# Nanobody variants against Desulfuromonas CheD

The target is the probable chemoreceptor glutamine deamidase CheD from Desulfuromonas.

Target sequence: MRPDLQDLPKVYLNPGDLHTTDRPKVIETVLGSCVAVTLFSPATGHAAMCHAMLPSGPKGQFRYVDAAIQHMIEDLRRKGVQPSRLIAKLFGGADMFSALRNATPARFPVGESNMVRARQILEQHRIEVRSYDTGGLHGRKVVFFTDTGQVYVKRLQRRSEEMKLILPYLDEVKNG

Starting nanobody (both chains are numbered sequentially, with no antibody scheme): EVQLVESGGGLVQAGGSLRLSCVASGITVETAYLAWYRQPPGNERDWVATIFSRYTYYADSVKGRFTVSRDNAKNTLYLQMNSLEPEDTATYYCWDDFRQIWGQGTLVTVSS

Folding the sequences together gives this model.
Amino acid sequence: MRPDLQDLPKVYLNPGDLHTTDRPKVIETVLGSCVAVTLFSPATGHAAMCHAMLPSGPKGQFRYVDAAIQHMIEDLRRKGVQPSRLIAKLFGGADMFSALRNATPARFPVGESNMVRARQILEQHRIEVRSYDTGGLHGRKVVFFTDTGQVYVKRLQRRSEEMKLILPYLDEVKNG
Amino acid sequence: EVQLVESGGGLVQAGGSLRLSCVASGITVETAYLAWYRQPPGNERDWVATIFSRYTYYADSVKGRFTVSRDNAKNTLYLQMNSLEPEDTATYYCWDDFRQIWGQGTLVTVSS
């Protein structure tokens, strides 16, 4: 994994944050049921990333998946980047509460709903989801290198004192 | 700046009751996705209870005995534990899913 080997400016995304850039940066976040979407234009070097918490909400409120993705697309379009030429990658949407399978009342599926909404918005704009690491029972640390468009993912263990090194994902995930 | 602090743990006899508190700062408890976990000695952390919006959920092992709640004015999450058993002995942790942060933990020991 390369996230600690580059001396590029770093940006950390808290829940509800969003960042767009045309300069090389390292953009980082951690995710549970939240989702992160990366957008990258290989031809121009423009990039964006968001960290959203809930699937749908008012325009301009980036804690919502649909609002955050729509804003990134509009922002990049204003900079001359057509949405159909963007590459998206999608991360998060975990369900850390796996024991909820027998829950009463039935669980509201925050992670699943976020992932479904993210895919819906990207599909509406004809943006390819090139790779993803979504769902499951574990949190994720995500590191986006905007100079190359590469995204690295480390899956977090429930034992916070033991960090398991997980091999980086390539730019594509074959078993989507 | 963003912090979860648990308190209220201690030694209690089997069959007894105890209420744990988790005070949040930098997080609004009312809109957060919060949970209690516990870590028995020598074991992994196990999920106990979750609160989100008006919904609460419980692990089968604690259902009917434990109640999760919050006080939005005090920005505090609670876990009321009744009918405690020796198997409930653990360090109890407060958890915020959106920010992926843990509290420091509070030890509960249930003796027979």

Every structure and binding outcome here is computed, and none is measured.

## 1. Y55R

The Y55R variant's affinity is estimated to be far lower than that of the reference, meaning the best design so far, here the starting nanobody. The binder's Y55, in CDR2, only grazes target P105. With arginine there, the complex cannot be modelled reliably, and so light a contact does not explain the drop. The swap is set aside.

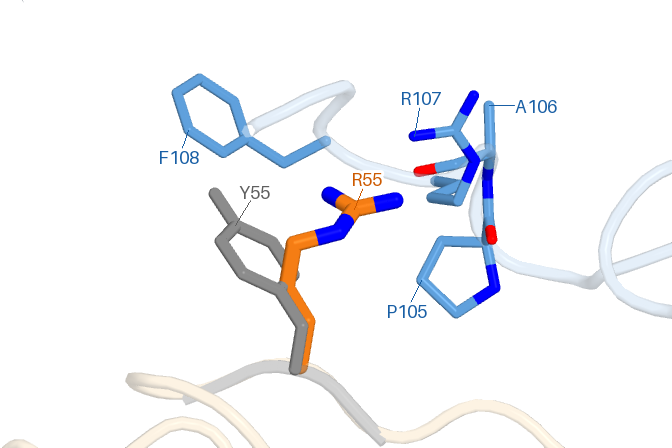
Y55R near target P105, A106, R107 and F108, overlaid on the earlier pose, with the old side chain gray, the new one orange and target residues blue. Only one of the repeated predictions is pictured each time, with dashes for its possible hydrogen bonds; a bond that most other predictions lack is treated as absent in the text.

## 2. Y55R+Y57R+Q100M

With Y55R+Y57R+Q100M, the nanobody ends up with better predicted binding. In CDR2, R55 now rests against target F108. The old Y57 lay along the target loop from L100 to R107 and hydrogen-bonded to the backbone of A106 and F108. R57 instead forms a salt bridge with target D95 and a hydrogen bond to the F97 backbone, while touching F97, A106, R107 and F108.

In CDR3, M100 keeps the glutamine's contacts with target V30, L31 and G32 and adds M96 and G139. The binder's D46 also gains a hydrogen bond to the backbone of target L100. This variant alone cannot divide the credit, but it shows that R55 is tolerated in this company. All three swaps enter the reference.

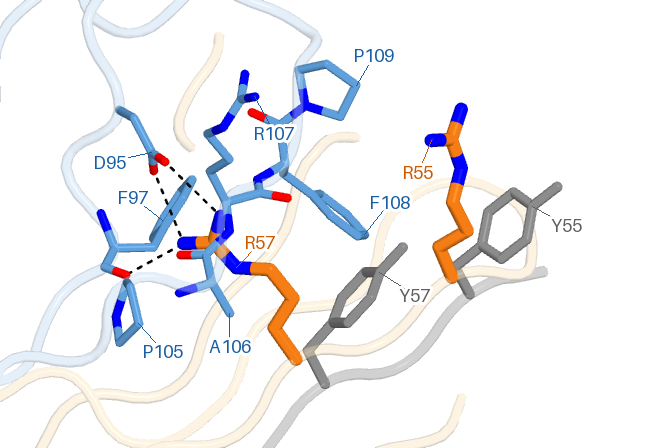
Y57R and Y55R with target D95, F97 and the stretch from P105 to P109.

## 3. F52H

The calculations indicate that F52H disfavors complex formation. The binder's F52, in CDR2, lies against a hydrophobic patch made of target L54, F108 and V110. Histidine keeps only L54, and the binder's D46 loses its hold on target L100. A smaller, more polar ring probably covers this patch less well, and F52 stays.

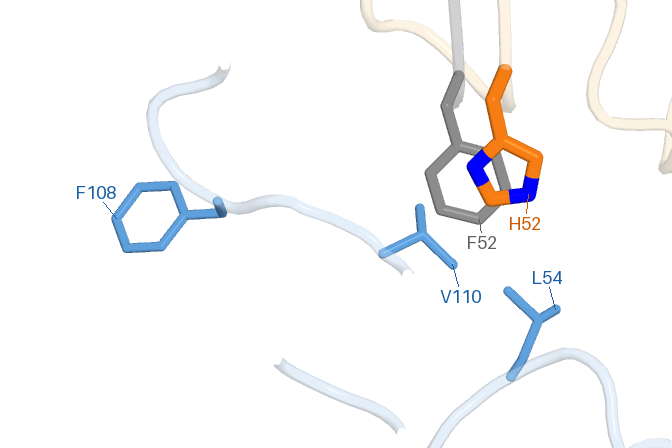
F52H beside target L54, F108 and V110.

## 4. R57Y

Under R57Y, predicted binding is worse. The restored tyrosine touches target A106, R107 and F108 but lacks the arginine's salt bridge to D95 and its hydrogen bond to the F97 backbone. The link between binder D46 and target L100 goes too. This reversion isolates position 57 and favors keeping arginine in this background, perhaps for its reach and charge.

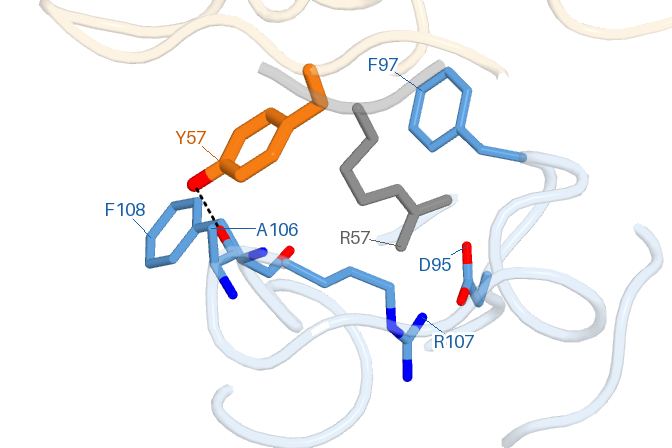
R57Y with target D95, F97, A106, R107 and F108.

## 5. Y33L

The Y33L variant's affinity is estimated to be higher than the reference's. The binder's Y33, in CDR1, touches target S33, F97, F108 and V110. Leucine gives up S33 and keeps the hydrophobic partners, which a compact nonpolar side chain may fit more comfortably.

Nearby, binder W47 gains target A106, while binder Y37 leaves target F97. The binder's R57 loses both its salt bridge and its backbone hydrogen bond, so neither appears essential to a good design. L33 joins the reference.

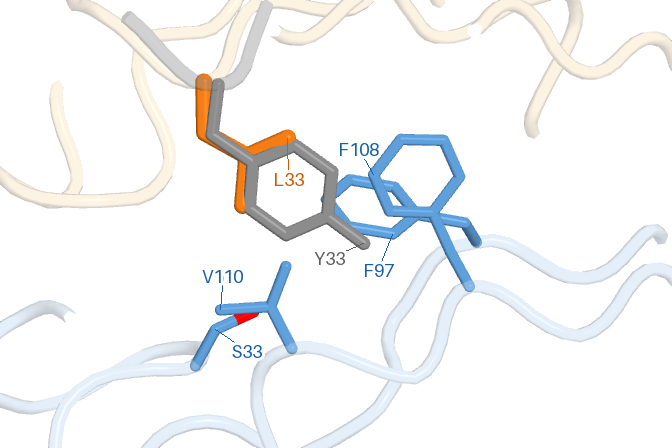
Y33L among target S33, F97, F108 and V110.

## 6. A35D

With A35D, the nanobody is predicted to bind much worse. The binder's A35, at the end of CDR1, sets its methyl group against the ring of target F97. The aspartate variant yields no dependable model of the complex. A larger, charged group is probably hard to accommodate against that ring, and A35 is kept.

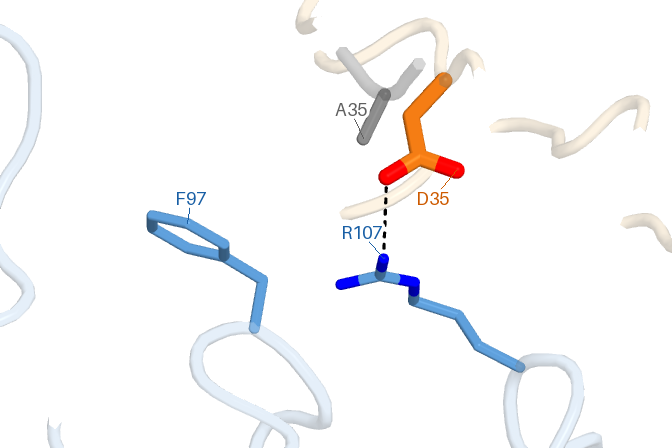
A35D with target F97 and R107.

## 7. T50D

The calculations indicate that T50D strongly disfavors complex formation. The binder's T50, in CDR2, touches both target F97 and F108. Aspartate retains only F97, and binder L33 loses target V110. The likely cost is placing a carboxylate, which needs water or a polar partner, beside aromatic rings. The reference is unchanged.

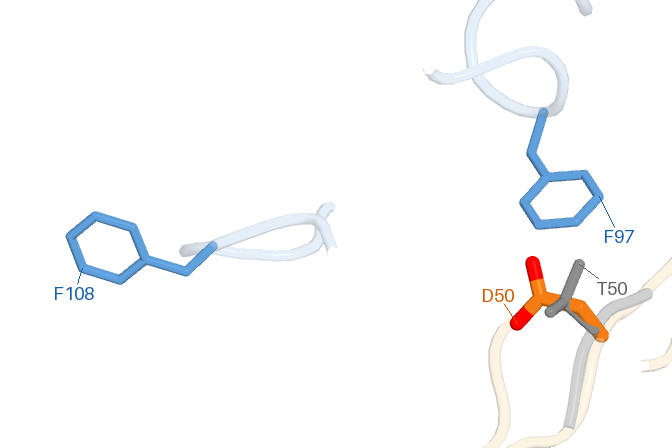
T50D next to target F97 and F108.

## 8. A35S

Under A35S, predicted binding is far worse. Serine adds only a hydroxyl to the alanine that meets target F97, yet no trustworthy bound arrangement emerges. Taken with A35D, this suggests that the site tolerates little added polarity or bulk. Alanine stays.

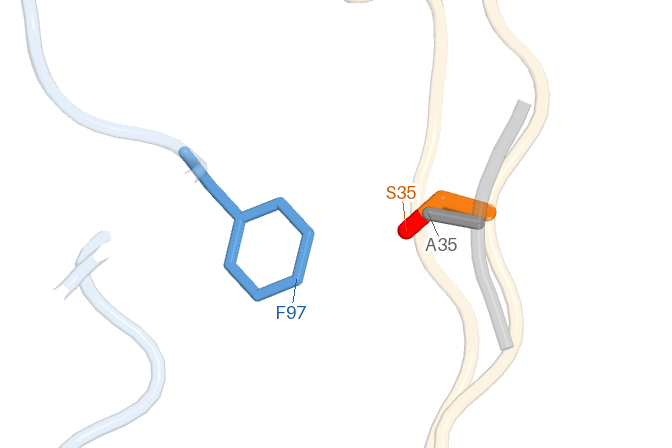
A35S beside target F97.

## 9. T50L

The T50L variant's affinity is estimated to be lower than the reference's. Leucine touches target F97 and F108 just as threonine does, but binder L33 loses target V110 and binder Y37 loses target R158. Greater hydrophobicity is not enough here, possibly because the longer side chain nudges its neighbors out of place. T50 is retained.

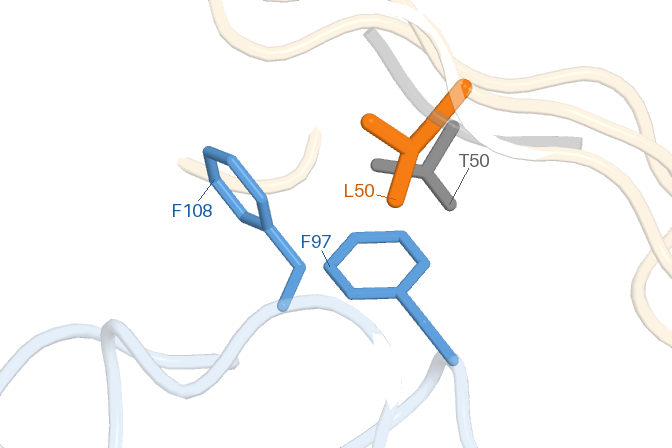
T50L with target F97 and F108.

## 10. L33W+T50I+R57W

With L33W+T50I+R57W, predicted binding ends up much weaker. The binder's W33 keeps target F97 and V110, and I50 touches F97 and L100. W57 lies against target L100 and P105 and hydrogen-bonds to the P105 backbone.

All three positions touched target F108 before, and none does now. The added bulk may displace that part of the target loop, though no single swap can be blamed. None is carried forward.

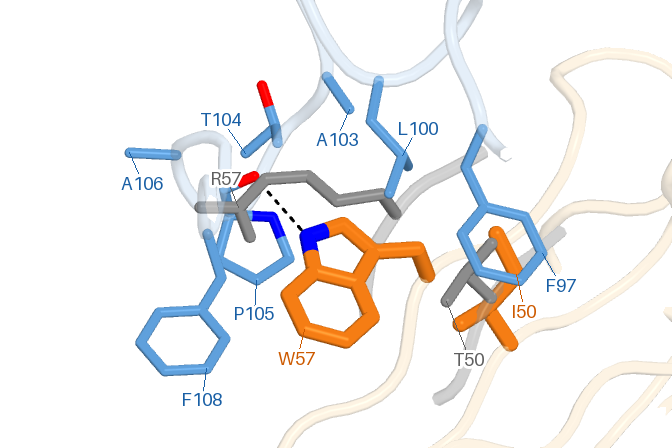
R57W and T50I with target F97, L100, P105 and F108.

## 11. L33V+T50L+F52Y

The calculations indicate that L33V+T50L+F52Y weighs heavily against complex formation. The binder's shorter V33 no longer reaches target V110, Y52 loses target L54, and L50 still meets F97 and F108. A new salt bridge from binder E44 to target R159 does not make up the difference.

T50L is already unfavorable alone, and thinner coverage of the hydrophobic patch may add to its cost. The reference stands.

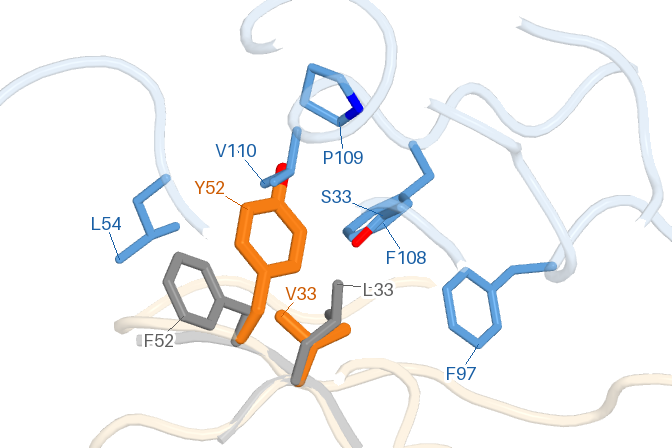
F52Y and L33V with target L54, F97, F108 and V110.

## 12. T50W

Under T50W, binding is predicted to be worse. Tryptophan keeps the threonine's contacts with target F97 and F108, and binder W47 and D60 gain target A99 and N102, respectively. However, binder L33 loses target V110 and binder R55 loses F108. As with leucine, a larger residue seems to disturb the surrounding fit, so threonine stays.

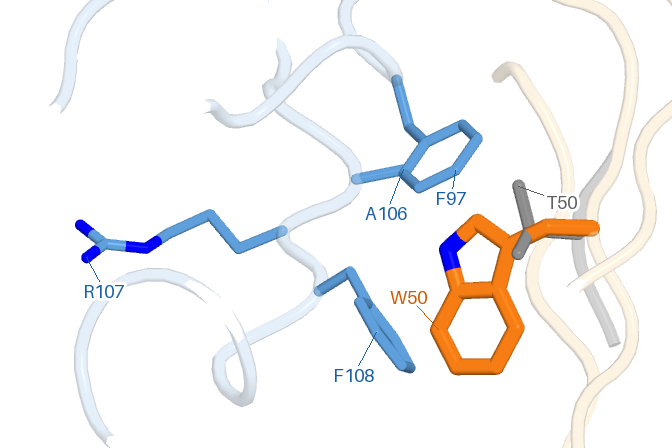
T50W with target F97, A106, R107 and F108.

## 13. T50D+F52L+R55K

The affinity of T50D+F52L+R55K is estimated to be far below the reference's. The binder's D50 loses target F108 and only brushes F97. L52 also loses F108 and makes faint contact with L54 and V110, while K55 keeps F108 but not P109.

CDR2 thus loosens across the hydrophobic surface. T50D alone causes a large drop, so this variant says little about the other two swaps. All three are discarded.

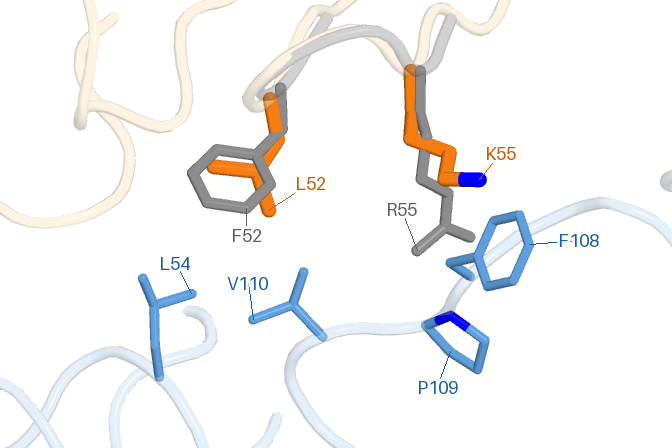
F52L and R55K with target L54, F108, P109 and V110.

## 14. M100Q

With M100Q, the nanobody ends up with weaker predicted binding. The binder's M100 lies over target V30, L31, G32 and G139, whereas glutamine reaches only V30 and L31. Methionine's flexible, nonpolar chain probably suits this surface of aliphatic residues and glycines better than an amide does. The reversion supports M100 in its own right, and it is kept.

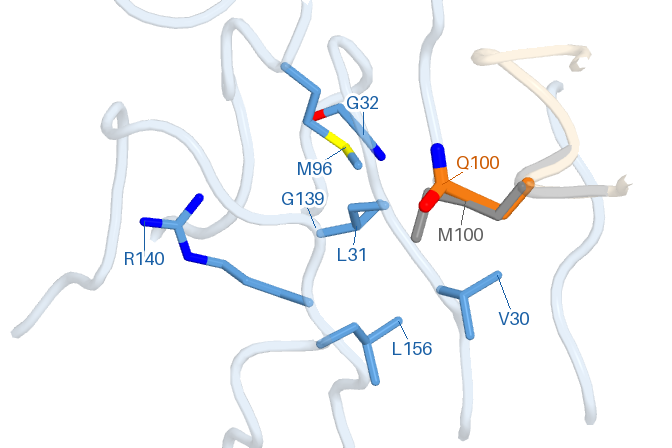
M100Q with target V30, L31, G32 and G139.

## 15. F52V

The calculations indicate that F52V works against complex formation. Valine touches target F108 but falls short of L54 and V110, both of which the phenylalanine reaches. A new hydrogen bond from the backbone of binder T31 to target R63 does not compensate. Together with F52H, this suggests that the site needs both size and nonpolar character. F52 remains.

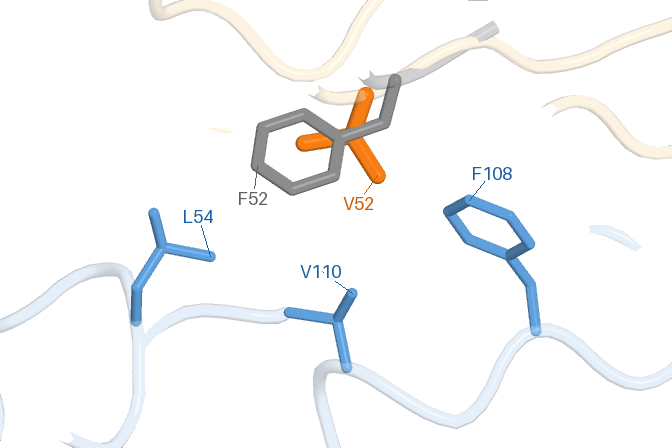
F52V beside target L54, F108 and V110.

## 16. Y58L

Under Y58L, predicted binding is essentially unchanged. Neither tyrosine nor leucine at this CDR2 position makes lasting contact with the target. The binder's Y37 loses target R158 at no evident cost, which suggests that this contact matters little. The reference keeps Y58.

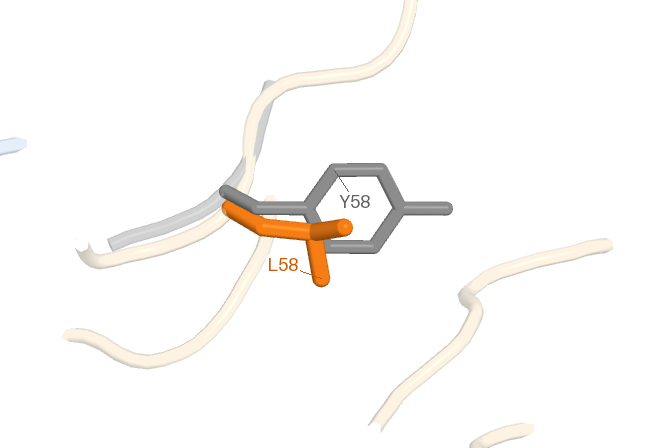
Y58L, with no target residue near enough to be drawn.

## 17. A35V+A59F+D97S

The A35V+A59F+D97S variant's affinity is estimated to be much lower than the reference's, and no reliable complex is found. In the reference, binder A35 meets target F97 and binder A59 just skims target A99. The binder's D97, in CDR3, touches target G32, S33 and F97 and hydrogen-bonds to both the side chain and backbone of S33.

Valine may crowd F97, phenylalanine adds bulk at the edge of the interface, and serine may be too short to keep the hydrogen bonds. These effects cannot be separated, and no swap is adopted.

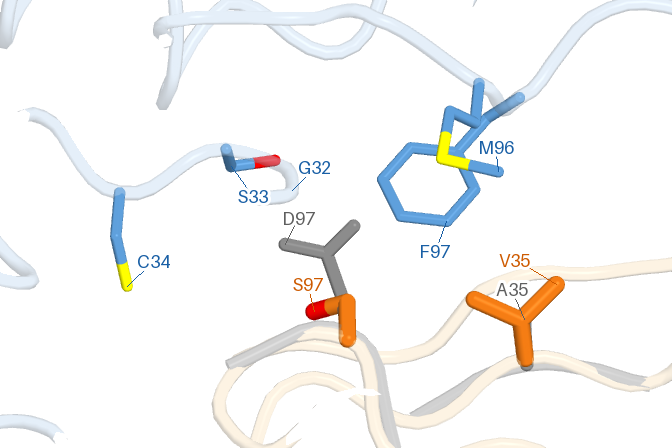
D97S and A35V, overlaid on the earlier pose, with target G32, S33, C34, M96 and F97.

## 18. A35D+F52L+Y58R

With A35D+F52L+Y58R, predicted binding ends up worse, and the nanobody sits differently on the target. The binder's D35 trades target F97 for a salt bridge with R107. L52 keeps target L54 and F108 but not V110, and R58 stays clear of the target as the tyrosine did.

In the shifted arrangement, binder L33 loses target F97 and F108, and binder Y37 loses its hydrogen bond to the backbone of target M96. The aspartate finds a charged partner, but apparently at the expense of the central contacts. The reference is retained.

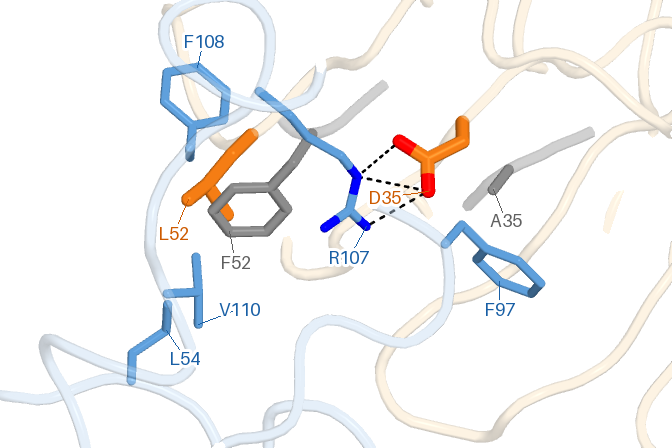
F52L and A35D with target L54, F97, R107, F108 and V110.

## The resulting design

The best design is variant 5, which carries Y33L+Y55R+Y57R+Q100M. It is predicted to bind far better than the starting nanobody, with moderate confidence in the modelled interface.

Final sequence: EVQLVESGGGLVQAGGSLRLSCVASGITVETALLAWYRQPPGNERDWVATIFSRRTRYADSVKGRFTVSRDNAKNTLYLQMNSLEPEDTATYYCWDDFRMIWGQGTLVTVSS

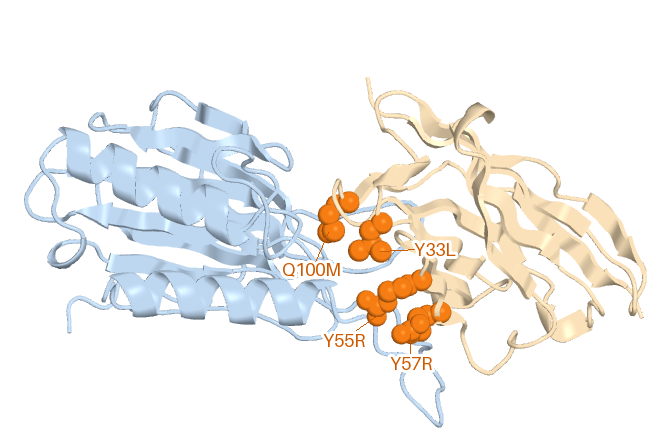
The whole final complex, with the target pale blue, the binder pale orange and the side chains that differ from the start as orange spheres.

## What the predictions favor

The interface centers on target F97 and F108, together with L54 and V110. Against them, the predictions favor leucine at binder position 33, a small nonpolar alanine at 35, a compact threonine at 50 and phenylalanine at 52. Arginine is preferred to tyrosine at 57, although its salt bridge is absent from the final model. R55 touches target F108 and P109, but it is never shown to help alone and fares badly in the starting background.

In CDR3, the predictions favor methionine over glutamine at 100, against target V30, L31, G32 and G139. The binder's D97 hydrogen-bonds to target S33, and binder F98 covers target C34, M53 and L54. In the framework, Y37 and D46 hydrogen-bond to the backbone of target M96 and L100, respectively, and W47 rests against F97. These supporting residues are not tested individually.

The swaps to avoid are polar residues at 35, charge or extra bulk at 50, and smaller or more polar residues at 52. In these models, new peripheral contacts do not make up for a poorer fit around target F97 and F108.